The site on this bacterial HEPN domain-containing protein poses an awkward chemical problem. It is a helical surface crowded with carboxylates and other polar groups, with only a few hydrophobic side chains among them. A binder has to displace water from these groups and offer suitable partners in return.

The target sequence is: MMPVEKRWLSFAEDDILTAKIALENKIYNQVCFHSQQAVEKLLKGFIEGCGQRAPRTHSLRDLMNICTRIDSSFCQFDSHATILDQYYIPTRYPDALPGMLDSGLPGKNDAKEALEMAQEIMDYIKSK

The starting binder is a nanobody of 125 residues: EVQLVESGGGLVEAGGSLRLSCVASGLDFSSYGMAWFRQVPGQEREFVSHITRYVDVEYYADSVKGRFTISRDNAKNAMYLQMNELKPDDTAVYYCAAFRRPSLLWGIEGAYDFWGQGTQVTVSS

Co-folded model of the target and the binder:
Amino acid sequence: MMPVEKRWLSFAEDDILTAKIALENKIYNQVCFHSQQAVEKLLKGFIEGCGQRAPRTHSLRDLMNICTRIDSSFCQFDSHATILDQYYIPTRYPDALPGMLDSGLPGKNDAKEALEMAQEIMDYIKSK
Amino acid sequence: EVQLVESGGGLVEAGGSLRLSCVASGLDFSSYGMAWFRQVPGQEREFVSHITRYVDVEYYADSVKGRFTISRDNAKNAMYLQMNELKPDDTAVYYCAAFRRPSLLWGIEGAYDFWGQGTQVTVSS
Repeated sequence: MMPVEKRWLSFAEDDILTAKIALENKIYNQVCFHSQQAVEKLLKGFIEGCGQRAPRTHSLRDLMNICTRIDSSFCQFDSHATILDQYYIPTRYPDALPGMLDSGLPGKNDAKEALEMAQEIMDYIKSK
Repeated sequence: EVQLVESGGGLVEAGGSLRLSCVASGLDFSSYGMAWFRQVPGQEREFVSHITRYVDVEYYADSVKGRFTISRDNAKNAMYLQMNELKPDDTAVYYCAAFRRPSLLWGIEGAYDFWGQGTQVTVSS
């Protein structure tokens, strides 16, 4: 049986792969959404790998605050969490798309930055 | 031992083009974000361009946007700066630099761990 943190990591890796494929196909909101999803799973996996129960939240800021209390080096990703939090599904508009900004669809640079940030956090957590 | 070696500098007339190269030994470019900085004697180093580690996000100083293009070839352990529409104000020593910090720090000179020796670019009017 795979440890719970390894299962979270596997799911996050699937999101990263999905984001890469979306980027190749210029579906930028999906890149951003799956980048947010990857980081959510990575942070939950870290928390549970440290023996705590990850909360049922989609807030990367909340998850990052928990990670930082466990290991203060996670504060280096505070801006990542803030930026990526905007790419979860907005609940304000019933027809909103995953990875959509309040100002509309993200562009190529937005998508590349989101994926870069998710990759950085994944590599960092894997080094732990 | 890490070494970054810049090449491709020289004298060029205003409006001309140059391509700078940076080749590394002792480190693997795929593990680093890479940048170009430039310096005029008596001034602080100025950020020019950065290319990120994982998905090649490109950042440019406002003064070079649209004229310069950064790229990398991880298989050759090399980074490039294509400089078009050169102006006398682009005259400087150009430095290659590498870091492994979060990419949001791309514009901060102090975040860079390794530096090349520099290559001179001179743009005549």

Numbering runs sequentially along each chain and follows no antibody scheme. Every structure here is computed, and every outcome comes from comparing predicted interfaces rather than from measurement.

At the start, the binder's CDR2 loop lies along one target helix. Binder residues T52, R53, Y54 and V55 all hydrogen bond to target E116, the last three through backbone. R53 and Y54 also reach target D123, V55 and V57 rest against target K112, and Y59 bonds to target E113. In CDR3, S103 bonds to target E120, while P102 meets target Q76 and L104 covers target S79, H80 and I83. This design is the current lead until a variant improves on it, and only then are changes carried forward.

Trial 1 makes T52->I and V57->W in CDR2, which confer greatly diminished predicted binding against the current lead. The variant has no reliable placement on the target. Isoleucine cannot supply the hydrogen bond from T52 to target E116, and tryptophan may be too large for the place valine occupies against target K112, E113 and E116. Either could be responsible.

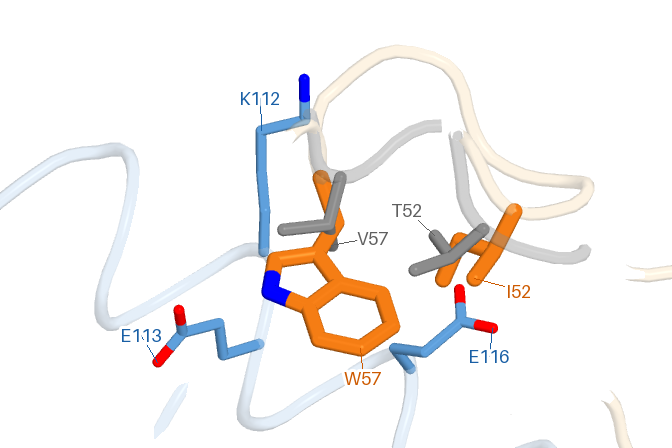
T52->I and V57->W are overlaid on the earlier pose beside target K112, E113 and E116, with old side chains gray, new ones orange and target residues blue. These views use one predicted model apiece and draw its polar contacts as dashes; the text counts only contacts that most of the models share.

In trial 2, upon V57->E and L104->T, the complex is predicted to form far less readily. No dependable pose emerges. A glutamate at binder position 57 would face target E113 and E116, which suggests repulsion, while threonine offers less nonpolar surface than L104 to target S79, H80 and I83.

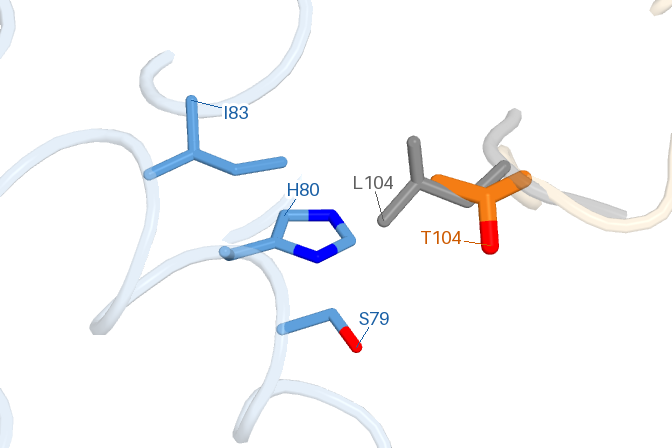
L104->T is overlaid on the earlier pose beside target S79, H80 and I83.

Trial 3 pairs F29->L with V57->T, and the modelled interface is likely much worse than that of the current lead. F29, in CDR1, has no steady contact with the target, though it may support the loop. Threonine puts a hydroxyl where V57 presents a methyl group. The pose is uncertain, and the two effects cannot be separated here.

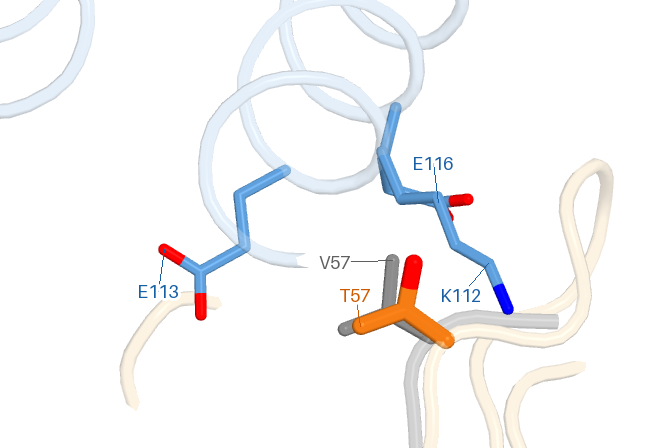
V57->T is overlaid on the earlier pose near target K112, E113 and E116.

Trial 4 makes V57->S alone, which confers sharply diminished predicted binding. Again the binder finds no convincing pose. Target K112, E113 and E116 are charged at their tips but have hydrocarbon stems, and valine probably covers these in a way that small, polar serine cannot.

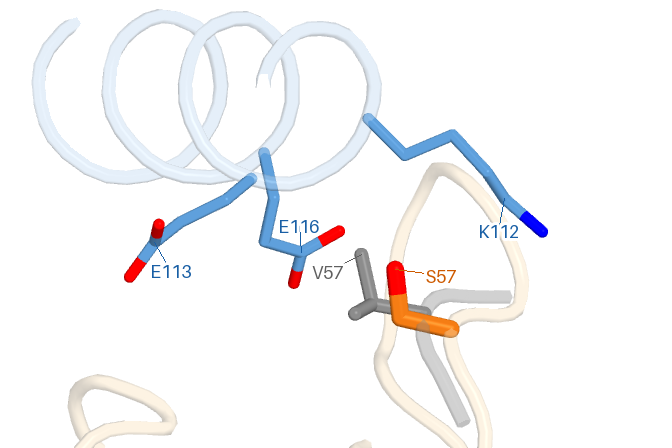
V57->S is shown with target K112, E113 and E116.

In trial 5, upon S103->R and L104->I in CDR3, the complex is expected to form less readily. The new contacts cannot be assigned with confidence. Arginine removes the serine hydroxyl that bonds to target E120, and isoleucine branches closer to the backbone than leucine, which may alter the fit against target S79, H80 and I83.

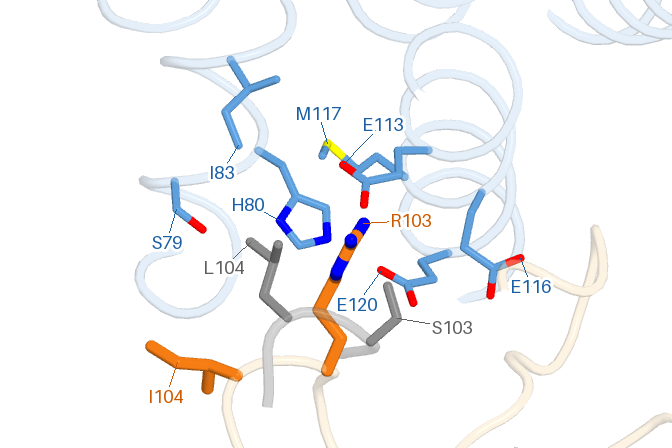
S103->R and L104->I are shown with target residues including S79, H80, I83 and E120.

Trial 6 combines D56->L and E109->P, and the predicted interface is likely better than that of the current lead. Both changes are kept. Binder position 56, in CDR2, retains its backbone hydrogen bond to target K112, and position 109, in CDR3, makes no steady contact before or after. Elsewhere, binder P102 gains packing against target F77. Removing two negative charges may ease the approach to an acidic surface, and proline may stiffen CDR3, but neither change can be credited alone.

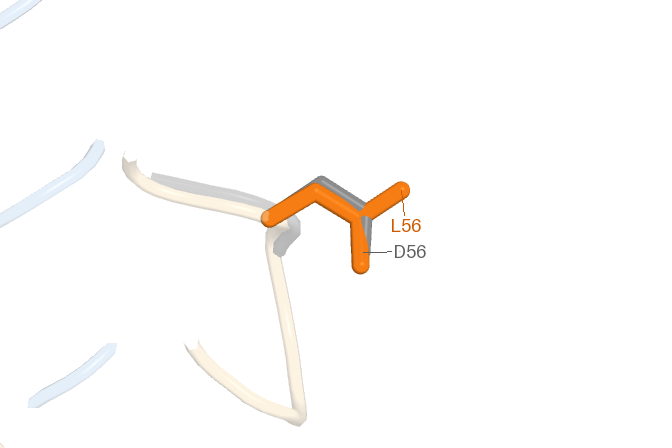
D56->L is shown, with no target residue close enough to be drawn.

Trial 7 makes V55->T, which confers essentially no change in predicted binding. Valine lies against target K112, L115 and E116. Threonine keeps the packing with K112 and L115, gives up that with E116, and adds hydrogen bonds to E116 and the K112 backbone. These bonds may only repay the cost of taking the hydroxyl out of water. V55 stays.

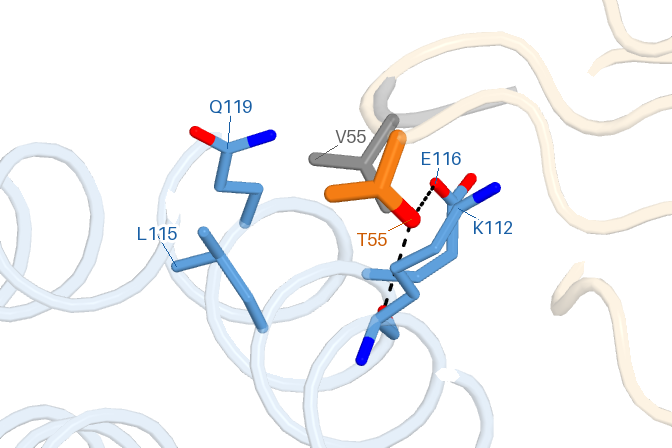
V55->T is shown with target K112, L115, E116 and Q119.

In trial 8, upon Y54->V and S103->N, the modelled complex forms much less readily. The Y54 ring spans target E116, Q119, E120 and D123 and bonds to D123, a reach that valine lacks. Asparagine may also fit poorly where S103 meets target E120. With no trustworthy pose, both explanations remain inferences.

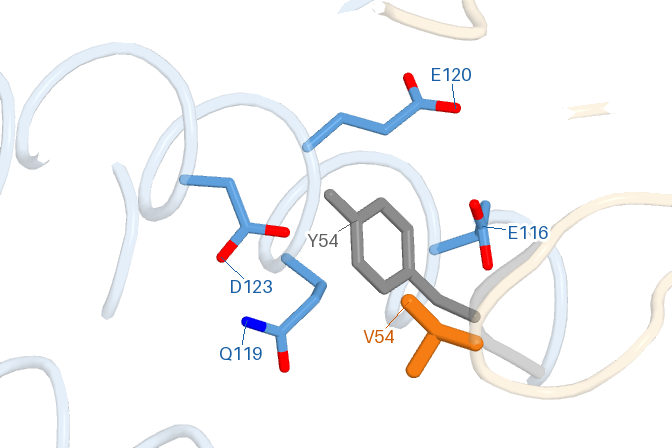
Y54->V is shown with target E116, Q119, E120 and D123.

Trial 9 makes W106->Y in CDR3, and the computed interface is likely better than that of the current lead. The change is carried forward. Neither ring touches the target consistently, so the contacts do not explain the gain. The smaller ring may help the loop settle.

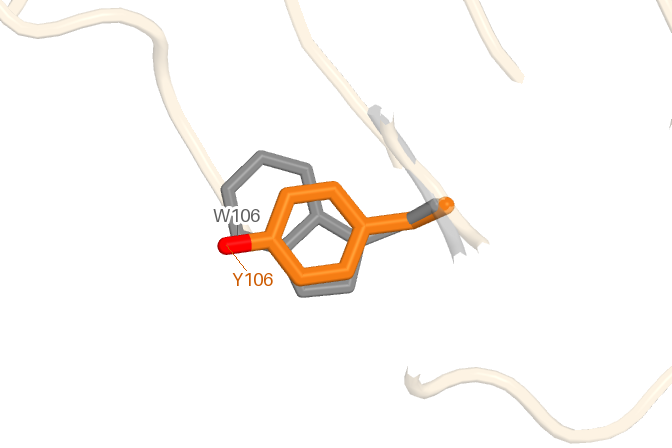
W106->Y is shown, with no target residue near enough to appear.

Trial 10 joins V55->I and S103->N, which confer greatly diminished predicted binding against the current lead. Isoleucine keeps the contacts of valine, while asparagine keeps the backbone bond to target E120 but loses the side-chain bond. CDR2 also adjusts: R53 loses its backbone bond to target E116, V57 moves from target E116 to E113, and Y59 gains packing there too. Both the missing hydroxyl and the added bulk could contribute.

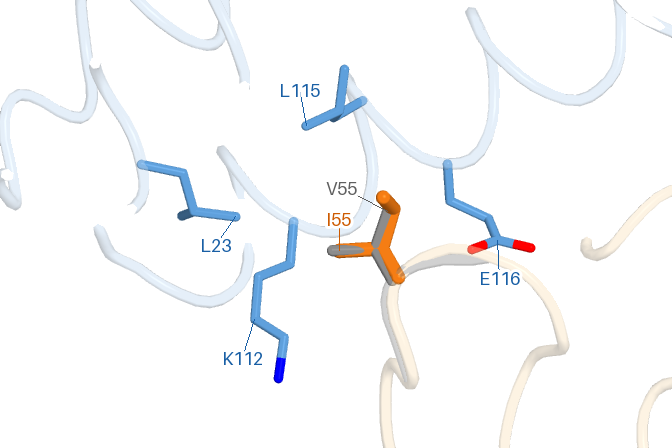
V55->I is shown with target L23, K112, L115 and E116.

In trial 11, upon V55->Q and L104->I, the complex is predicted to form less readily. Glutamine preserves the contacts of V55 and adds a hydrogen bond to target Q119, but isoleucine only grazes the target patch at S79 and H80 where leucine sits. Binder L56 also loses its backbone bond to target K112, and V57 again slides from target E116 to E113. The new bond apparently fails to offset these losses.

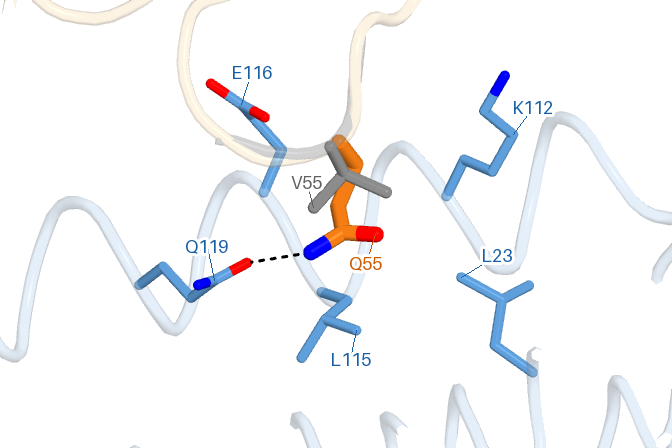
V55->Q is shown with target L23, K112, L115, E116 and Q119.

Trial 12 makes V57->T by itself, and the modelled interface is likely far worse than that of the current lead. Valine touches target K112 and E116, whereas threonine touches only K112. Because the two side chains are nearly the same shape, polarity is the probable cause, in agreement with the serine result.

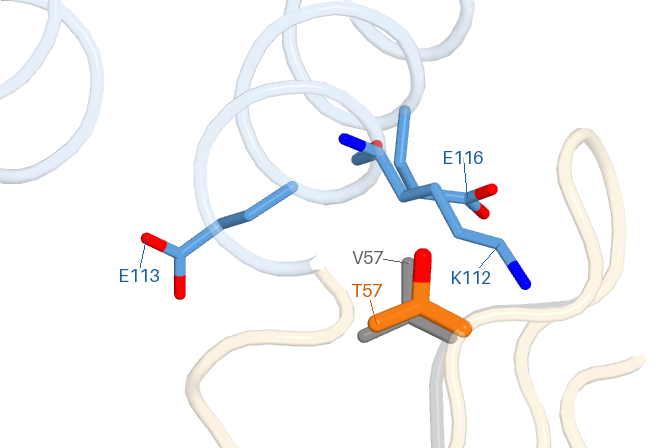
V57->T is shown with target K112, E113 and E116.

Trial 13 makes V57->F and L104->M, which confer much weaker predicted binding. The variant cannot be placed reliably. Both new residues are hydrophobic, so that property alone seems insufficient. Phenylalanine may crowd target K112 and E116, and flexible methionine may match target S79 and H80 less well than leucine.

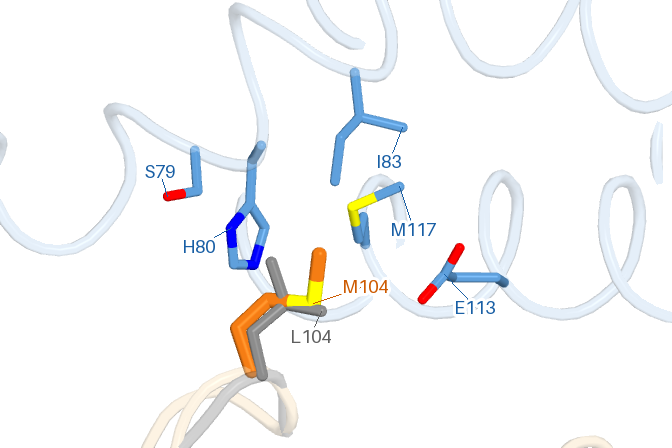
L104->M is overlaid on the earlier pose with target S79, H80, I83, E113 and M117.

In trial 14, upon F99->L and G110->D in CDR3, the complex is expected to form more readily. Both changes enter the current lead. Neither position has a steady target contact before or after, but binder R100 gains a salt bridge to target D123. One or both changes may reshape the loop so that this existing arginine reaches the carboxylate.

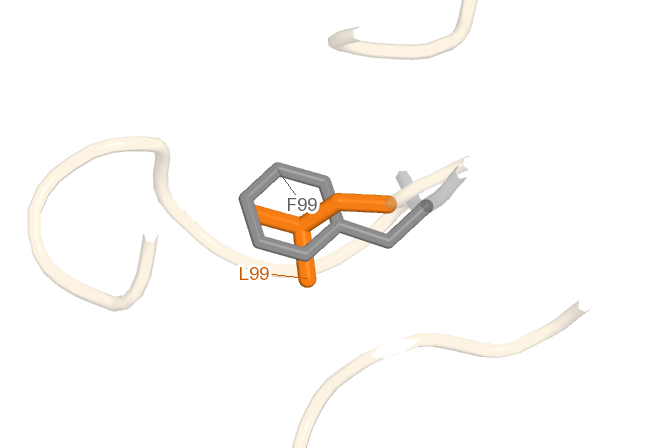
F99->L is shown, with no target residue within drawing range.

Trial 15 makes S103->R alone, and the predicted interface is likely far worse than that of the current lead. Serine bonds to target E120 through both backbone and side chain, while arginine makes no lasting contact. Binder P102 also shifts from target H80 to E120. Although its charge complements the site, arginine is probably too long for this close approach.

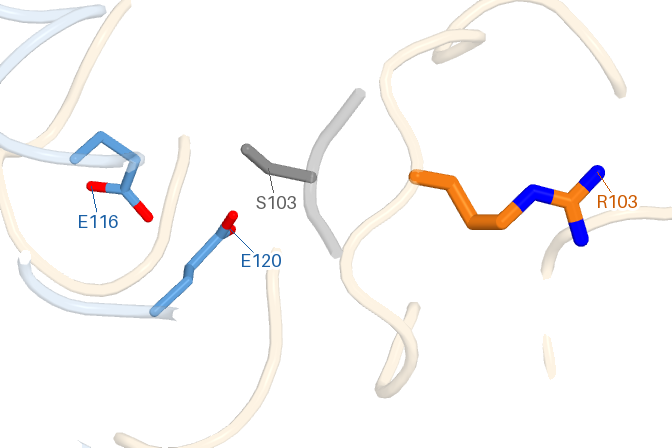
S103->R is shown with target E116 and E120.

Trial 16 makes V55->T on the current lead and confers no appreciable change in predicted binding. As before, threonine trades packing against target E116 for hydrogen bonds to that residue and the target K112 backbone. The exchange again appears even, and valine remains.

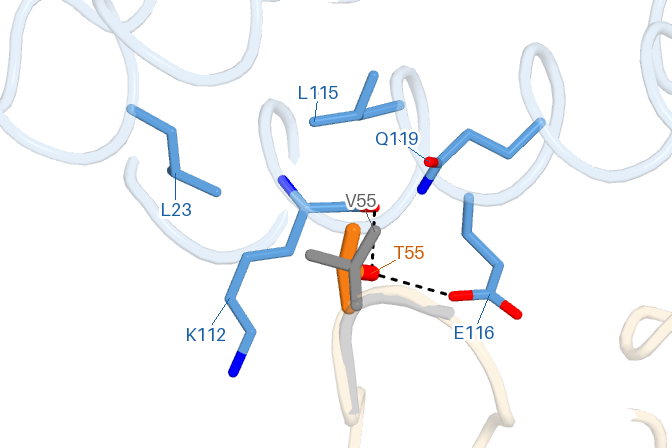
V55->T is shown with target L23, K112, L115, E116 and Q119.

In trial 17, upon Y54->W and P102->T, the modelled complex forms less readily. Tryptophan covers the same target residues as tyrosine but loses the hydrogen bond to D123. Threonine gains bonds to target H80 and E120, yet gives up the packing of proline against target Q76 and F77. Either loss could outweigh the added bonds.

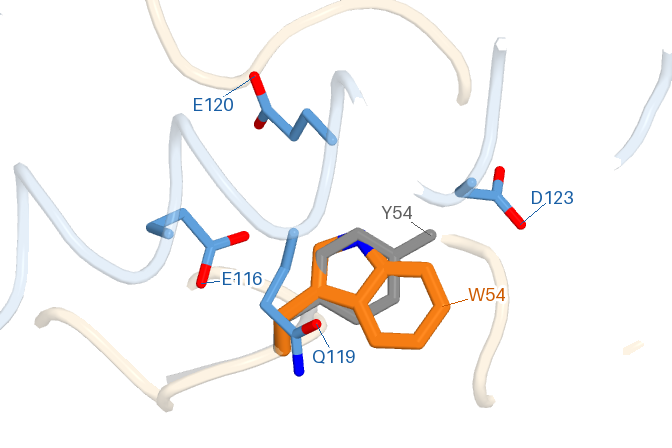
Y54->W is shown with target E116, Q119, E120 and D123.

Trial 18 makes Y54->K, and the computed interface is likely much worse than that of the current lead. Lysine could in principle pair with target E116, E120 or D123, but no credible pose results. A flexible cation apparently cannot replace the broad ring and its hydroxyl.

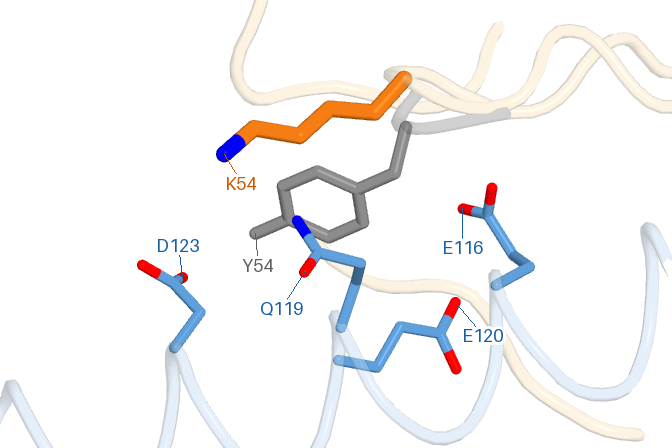
Y54->K is overlaid on the earlier pose with target E116, Q119, E120 and D123.

The best design overall comes from trial 14 and carries D56->L, F99->L, W106->Y, E109->P and G110->D: EVQLVESGGGLVEAGGSLRLSCVASGLDFSSYGMAWFRQVPGQEREFVSHITRYVLVEYYADSVKGRFTISRDNAKNAMYLQMNELKPDDTAVYYCAALRRPSLLYGIPDAYDFWGQGTQVTVSS

Its predicted binding is far better than that of the start, although the modelled interface is only moderately certain. Binder R100 pairs with target D123, and binder R53 now pairs with target E120.

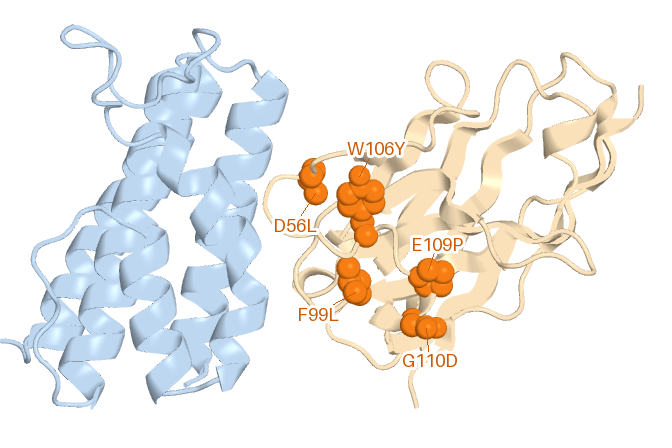
The whole final complex is shown with the target pale blue, the binder pale orange and side chains that differ from the start as orange spheres.

The predictions favor a binder that meets the target's carboxylates with well-placed partners: T52 and the CDR2 backbone at target E116, Y59 at target E113, a small serine at position 103 for target E120, and R53 and R100 for salt bridges. Around these, they favor tyrosine at binder position 54, a compact nonpolar valine at 57, and valine or threonine at 55. Proline at 102 and leucine at 104 appear to suit the target patch from Q76 to H80, though they are only ever altered alongside other residues.

The predictions disfavor polar residues at binder position 57, probably bulky ones too, and long cations at 54 or 103, however acidic the site looks. They favor preserving the contacting side chains and varying the loop positions that support them, which is where every computed gain arises.